Interviewer: The target is Enhancer of rudimentary homolog, from Lophotrochozoa: MSAMSRPANNYEMSHTILLVQPSKKPEGRTYSDYESVNECLEGTCKIFEEYLKKMNPNSPSITYDISQLFDFIDQLADLTCLVFDKASGKYVPHNKAWIKEKIYVLLRQQAGKA

The starting minibinder is: DEDLEEELEEILALIESALEAMMEAWGLNFDLDDVEIDIDGDEDDDDTFVFIGRVEDEDSGDEITFRPRFRGPPGRRKRFRLRRRR

Predicted starting complex, target first:
Amino acid sequence: MSAMSRPANNYEMSHTILLVQPSKKPEGRTYSDYESVNECLEGTCKIFEEYLKKMNPNSPSITYDISQLFDFIDQLADLTCLVFDKASGKYVPHNKAWIKEKIYVLLRQQAGKA
Amino acid sequence: DEDLEEELEEILALIESALEAMMEAWGLNFDLDDVEIDIDGDEDDDDTFVFIGRVEDEDSGDEITFRPRFRGPPGRRKRFRLRRRR
Repeated sequence: MSAMSRPANNYEMSHTILLVQPSKKPEGRTYSDYESVNECLEGTCKIFEEYLKKMNPNSPSITYDISQLFDFIDQLADLTCLVFDKASGKYVPHNKAWIKEKIYVLLRQQAGKA
Repeated sequence: DEDLEEELEEILALIESALEAMMEAWGLNFDLDDVEIDIDGDEDDDDTFVFIGRVEDEDSGDEITFRPRFRGPPGRRKRFRLRRRR
């Protein structure tokens, strides 16, 4: 086993769309898009972090448990992640449970180990 | 020219696939003939194309604006602007 995968060019990244519905009212629906799943997951965390900044405007920094982020996600009326699949040429939808699991993995990796 | 046409066709197919997935996810009914698509470059990032799709939900009359950003191929940093009104 000698061959290792190489960093891919832009064509191997999966364009990803995040659909957010904060409440039952459809006029509050928004979307954002990203070049990759990981960027989308970081963007999801950033949405929560901006919410925290608004709720704590006098705090110089923000810290939180992952359980607070997951509670925030659960309170949204809907959260959907559409990931482009090159094999099918279609965007594949993923729900809150999938998003939470991927965020858990991402944040665990970023926390690292001493 | 030929590379540009292929690139635009691929981008339009991506936009159509994205719109279908978004409308399905939101449970919206839409008519592709009513979709308006504009293509513009991102002023802050020459590698990114911004597309503007507008569609009206037939049941509520609400308009949804879709602005996906797609990154172009590496090494093709250029200002790409193609705008079609109506």

Designer: Every structure and outcome here comes from computation, with no affinity measured.

Interviewer: The first step changes binder alanine 25 to valine and proline 68 to phenylalanine. Helical Ala25 grazes target Leu19, Asp78 and Thr80; Pro68, in the third strand, grazes target His15, Tyr31 and Asp33. Does the grip tighten or loosen?

Designer: It tightens, by prediction, and both mutations carry forward. Val25 rests against target Leu19 and Thr80, and Phe68 against Ile17, Tyr31 and Asp33, while binder Phe66 leaves Ile17. Larger nonpolar side chains probably fill space better, though neither can take sole credit.

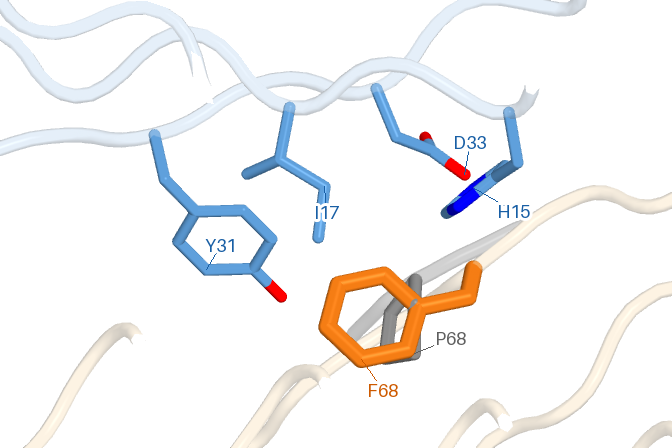
Proline 68 to phenylalanine near target His15, Ile17, Tyr31 and Asp33, with the old side chain gray, the new orange and target residues blue. Here and below, any dashes link polar atoms that lie close in one sampled model; the discussion ignores those that don't recur across predictions.

Interviewer: Binder Trp26 ends the first helix, touching target Leu19, Arg29 and Thr30 and hydrogen-bonding to Arg29 through backbone. Is tryptophan 26 to phenylalanine weaker or stronger than the best design so far?

Designer: Weaker, the prediction says. Phe26 meets target Leu19, Tyr31, Thr80 and Leu82, but the pose shifts and the hydrogen bond disappears. The larger ring may anchor the helix.

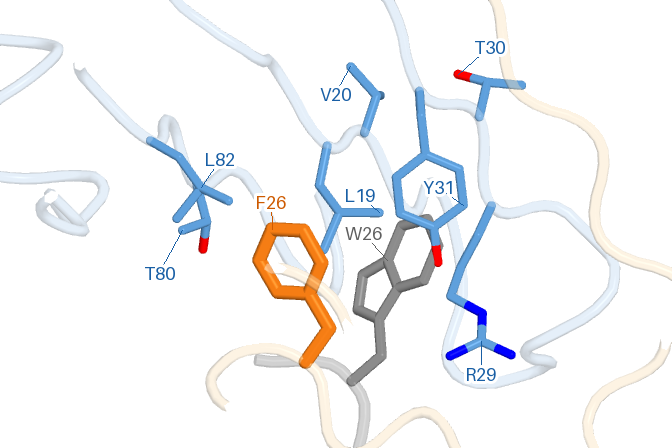
Tryptophan 26 to phenylalanine near target Leu19, Arg29, Thr30, Tyr31, Thr80 and Leu82.

Interviewer: How does binding shift with serine 17 to valine and proline 74 to phenylalanine? The binder's helical Ser17 touches target Tyr91; its loop residue Pro74 makes no lasting contact.

Designer: Predicted binding stays about level. Val17 still meets target Tyr91, and Phe74 finds no partner, so there is apparently little to gain.

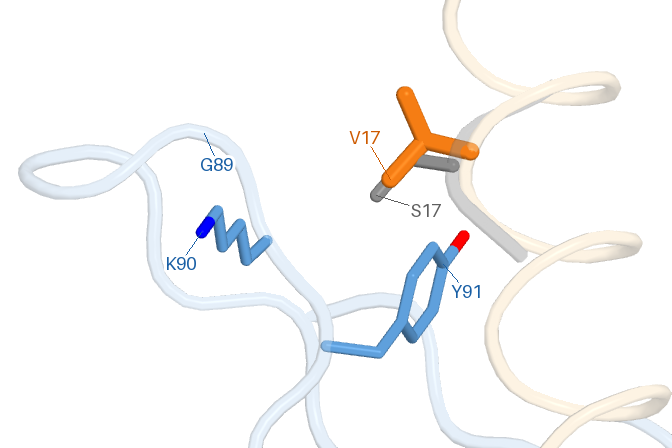
Serine 17 to valine near target Gly89, Lys90 and Tyr91.

Interviewer: Binder Glu7, in the first helix, is off the interface, while Arg69 forms a backbone hydrogen bond with target Asp33. True or false: glutamate 7 to valine with arginine 69 to tyrosine weakens binding.

Designer: False; it is predicted to bind about as well. Val7 stays clear of the target, and Tyr69 keeps the bond, which needs no particular side chain.

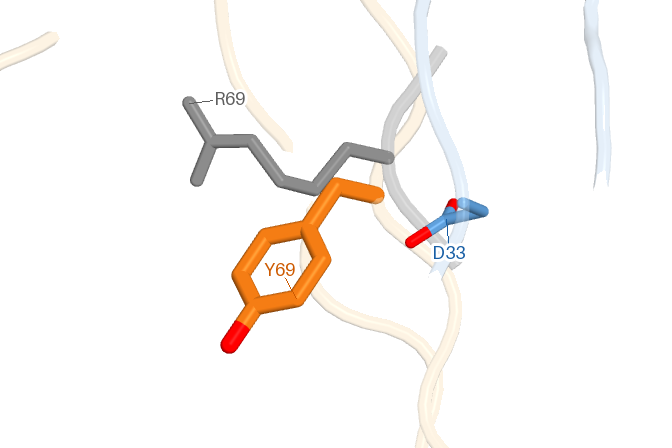
Arginine 69 to tyrosine beside target Asp33.

Interviewer: The binder's helical Leu14 leans on target Phe84. Would leucine 14 to methionine tighten or loosen the grip?

Designer: Tighten it, in the model, making this the best design so far. Met14 touches the same target residue, so the contacts don't explain the gain. Perhaps a flexible, unbranched chain fits the aromatic ring more comfortably.

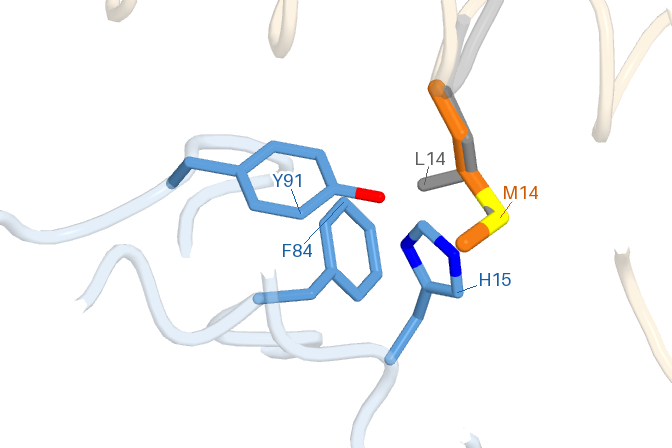
Leucine 14 to methionine near target His15, Phe84 and Tyr91.

Interviewer: In the binder's third strand, Phe66 brushes target Tyr31, and Arg71 forms a salt bridge with target Glu35. Is phenylalanine 66 to arginine with arginine 71 to lysine weaker or stronger?

Designer: Far weaker, by prediction. Arg66 leaves the target, and Lys71 touches Glu35 without the salt bridge. Replacing an aromatic ring with a charge might also disturb the binder's own packing, but this step can't separate the causes.

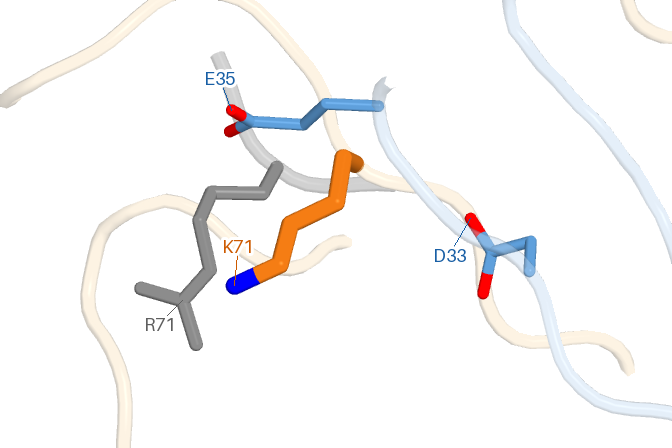
Arginine 71 to lysine near target Asp33 and Glu35, with the old binder laid onto the new pose.

Interviewer: Binder Phe68 now covers target His15, Ile17, Tyr31 and Asp33. How does binding shift with phenylalanine 68 to histidine?

Designer: Downward, in the prediction. His68 hydrogen-bonds to target His15 but loses the other partners, and binder Phe70 and Ser17 lose contacts too. A polar ring seems a poor cover for target Ile17 and Tyr31.

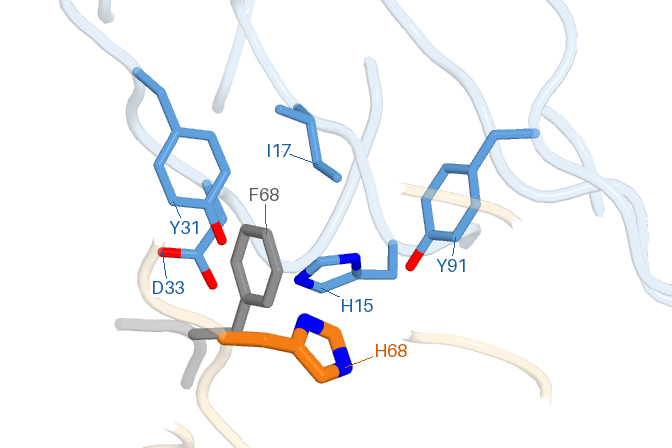
Phenylalanine 68 to histidine near target His15, Ile17, Tyr31 and Asp33.

Interviewer: Binder Ser17 touches target Tyr91 and hydrogen-bonds to the backbone of Gly89 and Tyr91. True or false: serine 17 to tyrosine weakens binding.

Designer: False; computed binding is about equal. Tyr17 lies against target Gly89 and Tyr91, and that packing may offset the lost bonds.

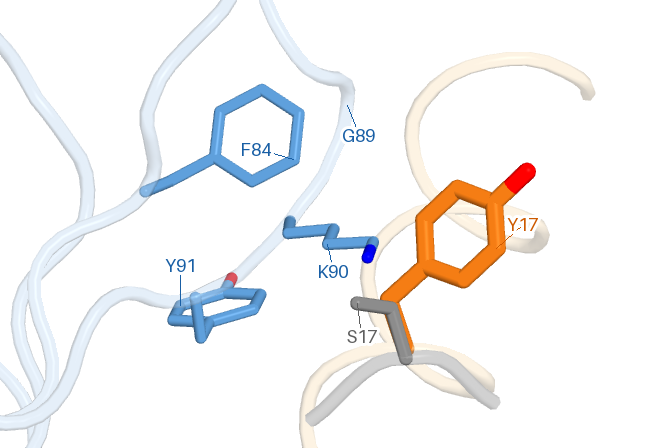
Serine 17 to tyrosine near target Phe84, Gly89, Lys90 and Tyr91.

Interviewer: The binder's helical Ala18 sits against target Tyr91, and its loop residue Leu28 skims target Arg29. Would alanine 18 to isoleucine with leucine 28 to isoleucine tighten or loosen the grip?

Designer: Loosen it, the model suggests. Ile18 adds target Ile17 and Ile28 still skims Arg29, but binder Ser17 loses its Gly89 bond and Tyr91 packing. Bulk at 18 may nudge the helix, though neither mutation is isolated.

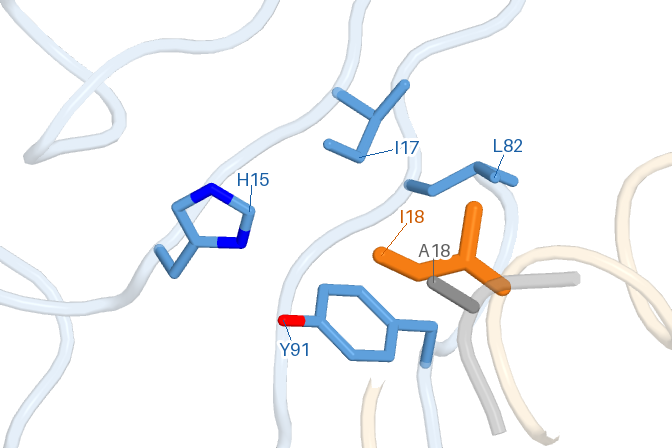
Alanine 18 to isoleucine near target His15, Ile17, Leu82 and Tyr91.

Interviewer: Binder Phe70, in the third strand, rests on target His15. Is phenylalanine 70 to tryptophan weaker or stronger?

Designer: Weaker, by prediction. Trp70 doesn't settle on the target, and binder Phe68 loses target Asp33. The larger ring probably can't occupy the same spot.

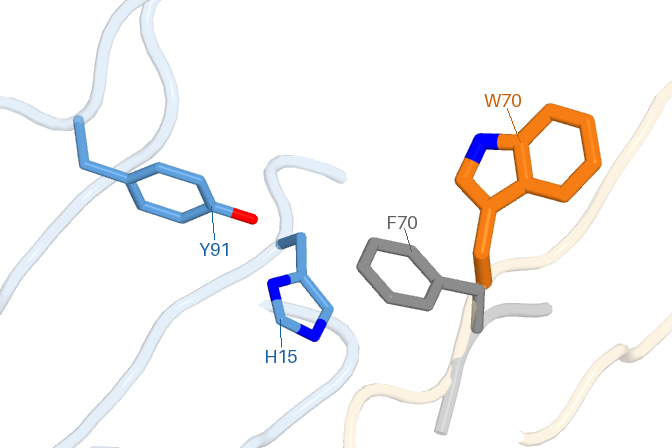
Phenylalanine 70 to tryptophan near target His15 and Tyr91.

Interviewer: How does binding shift with serine 17 to leucine, at the binder position bonded to target Gly89 and Tyr91?

Designer: No real shift is predicted. Leu17 keeps the Tyr91 packing without the bonds, and binder Met22 gains target Ile17. The serine's hydroxyl looks dispensable.

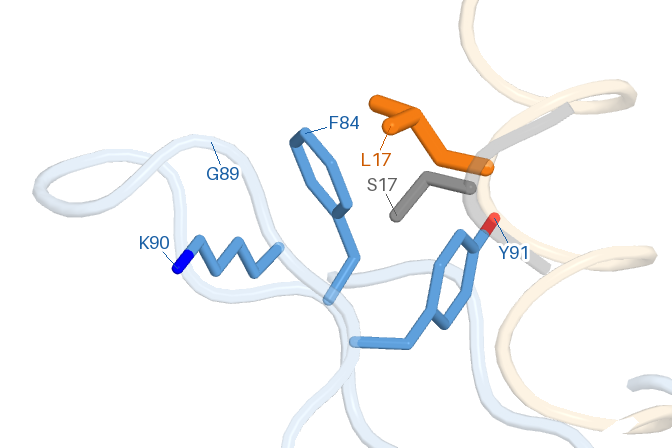
Serine 17 to leucine near target Phe84, Gly89, Lys90 and Tyr91.

Interviewer: Binder Met14 lies against target Phe84. True or false: methionine 14 to tryptophan weakens binding.

Designer: True, it is predicted to bind less well. Trp14 reaches target His15, Phe84 and Tyr91, even hydrogen-bonding to Tyr91, while binder Ser17 loses its own Tyr91 bond. A rigid, bulky ring may crowd the site despite touching more.

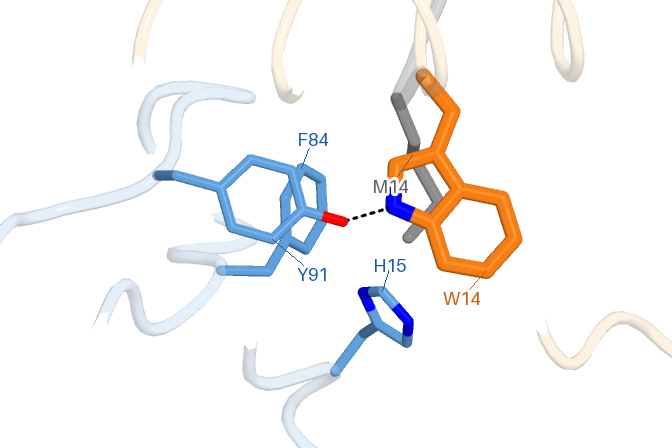
Methionine 14 to tryptophan near target His15, Phe84 and Tyr91.

Interviewer: The binder's helical Ala21 touches target Leu82. Would alanine 21 to leucine tighten or loosen the grip?

Designer: Neither, by prediction. Leu21 adds target Tyr91 and Pro93, but binder Ser17 gives up its Gly89 bond and Tyr91 packing. Gains and losses plausibly cancel.

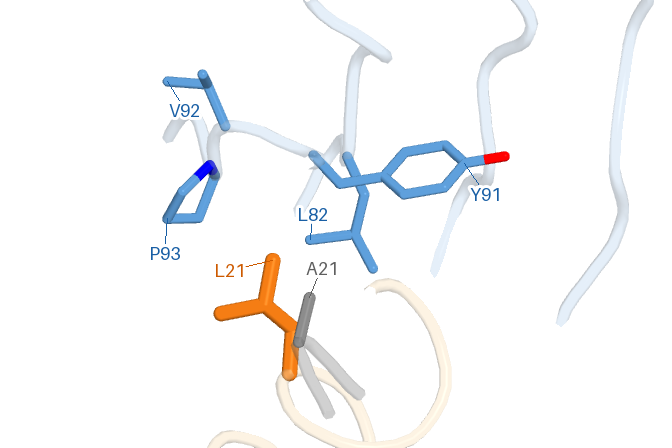
Alanine 21 to leucine near target Leu82, Tyr91, Val92 and Pro93.

Interviewer: Binder Trp26 currently spans target Leu19, Arg29, Thr30 and Tyr31. Is tryptophan 26 to lysine weaker or stronger?

Designer: Far weaker, in the model. Lys26 keeps target Leu19, forms a salt bridge with Asp78 and hydrogen-bonds to Thr80, but the Arg29 bond goes, and binder Met22 and Val25 both leave Leu19. New polar bonds apparently can't replace the packing around the big ring.

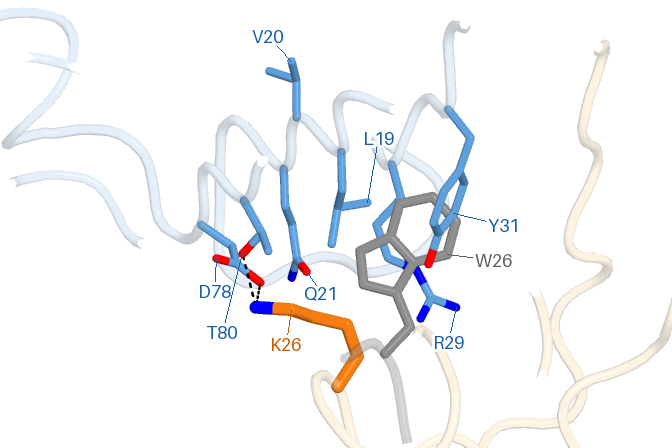
Tryptophan 26 to lysine near target Leu19, Arg29, Tyr31, Asp78 and Thr80.

Interviewer: How does binding shift with alanine 18 to tyrosine, where the binder's methyl group meets target Tyr91?

Designer: Sharply downward, by prediction. The model finds no reliable placement for the binder, so new contacts can't be read. Together with the isoleucine variant, this suggests little room here.

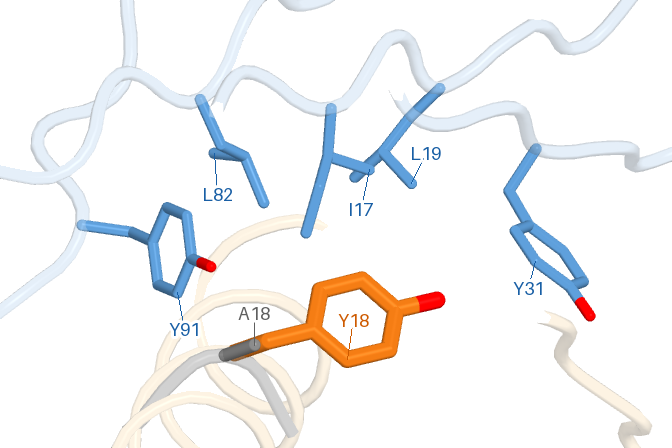
Alanine 18 to tyrosine near target Ile17, Leu19, Tyr31, Leu82 and Tyr91.

Interviewer: Binder Ser17 bonds to target Gly89 and Tyr91, and its helix neighbor Met22 touches target Leu19 and Tyr31. True or false: serine 17 to glutamate with methionine 22 to isoleucine weakens binding.

Designer: False; expected binding is about the same. Glu17 swaps the hydrogen bonds for a salt bridge with target Lys90, while Ile22 keeps only Leu19. Both may be tolerated, or their effects may cancel.

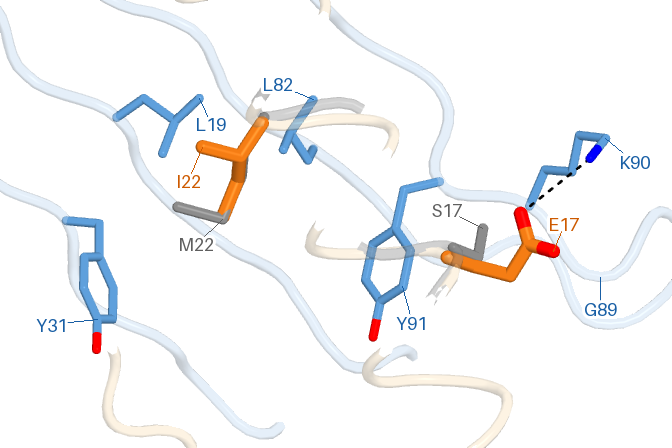
Serine 17 to glutamate and methionine 22 to isoleucine near target Leu19, Tyr31, Lys90 and Tyr91.

Interviewer: Binder Leu28 grazes target Arg29, and Phe70 covers target His15. Would leucine 28 to tyrosine with phenylalanine 70 to alanine tighten or loosen the grip?

Designer: The predicted grip loosens. Tyr28 still only grazes, and Ala70 loses target His15. Some contacts appear elsewhere, but binder Arg67 and Phe68 let go of target Tyr31. Losing the ring may unsettle the strand, though either mutation could contribute.

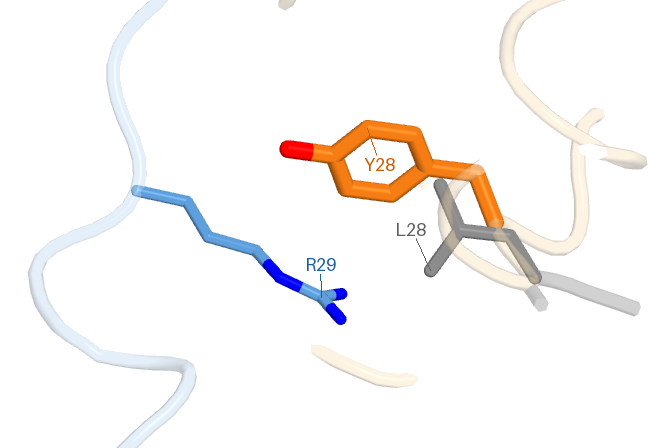
Leucine 28 to tyrosine beside target Arg29.

Interviewer: Binder Arg71 has that salt bridge with target Glu35. Is arginine 71 to asparagine weaker or stronger?

Designer: Roughly equal, by prediction. Asn71 merely brushes target Asn10, Tyr11, Met13 and Glu35. The bridge seems optional, which points toward binder Phe66 in the earlier paired loss, although lysine alone remains untested.

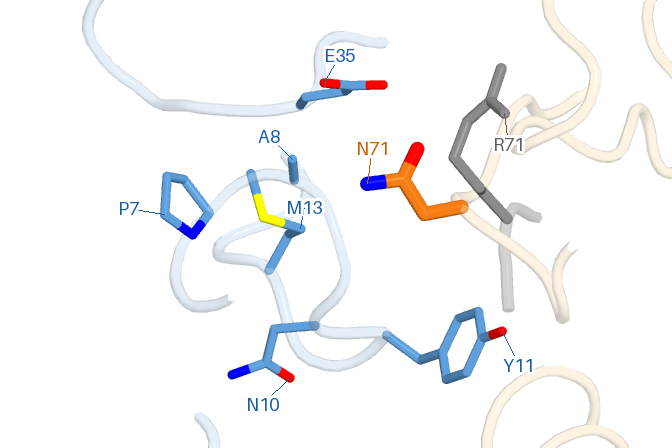
Arginine 71 to asparagine near target Asn10, Tyr11, Met13 and Glu35.

Interviewer: The binder's helical Glu20 makes only glancing contact with target Lys90. How does binding shift with glutamate 20 to tyrosine?

Designer: Strongly upward, in the prediction, so the mutation stays. Tyr20 has no lasting target contact, which leaves the gain unexplained. Removing a charge from a very acidic binder might help, but that is speculation.

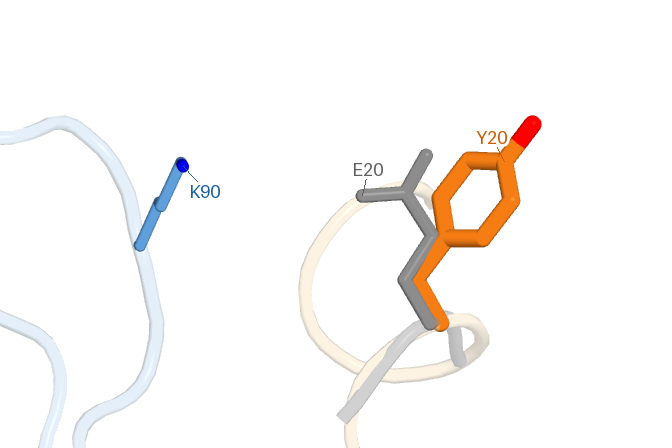
Glutamate 20 to tyrosine near target Lys90.

Interviewer: Which design comes out best overall?

Designer: That one, carrying Met14, Tyr20, Val25 and Phe68. It is predicted to bind far better than the start, with a confidently modelled interface: DEDLEEELEEILAMIESALYAMMEVWGLNFDLDDVEIDIDGDEDDDDTFVFIGRVEDEDSGDEITFRFRFRGPPGRRKRFRLRRRR

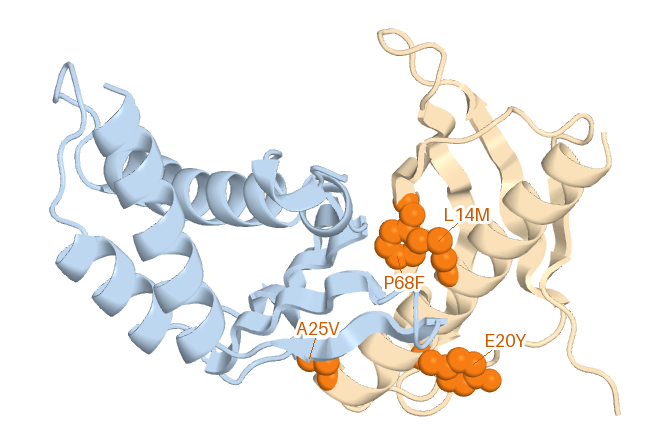
The final complex, with the target pale blue, the binder pale orange and side chains that differ from the start as orange spheres.

Interviewer: What does this target want from a binder?

Designer: The predictions favor a well-fitted, largely nonpolar face over the target's strands. On the binder's helix, that means flexible methionine at 14 against target Phe84, small alanine at 18 against Tyr91, nonpolar residues at 22 and 25 around Leu19, and tryptophan at 26 beside Arg29 and Thr30. Tyrosine is favored over glutamate at 20, for unclear reasons.

The binder's third strand contributes backbone hydrogen bonds to target His15, Tyr31 and Asp33. Phenylalanine is favored at 68, over target Ile17 and Tyr31, and at 70, against His15, and is probably worth keeping at 66. Binder position 17 tolerates varied chemistry, while 21, 69 and 71 allow some freedom.

The predictions argue against oversized rings at binder positions 14, 18 and 70, a smaller ring at 26, and trading the aromatic packing at 26 or 68 for polar bonds. Extra contacts appear to offer little when they displace their neighbors.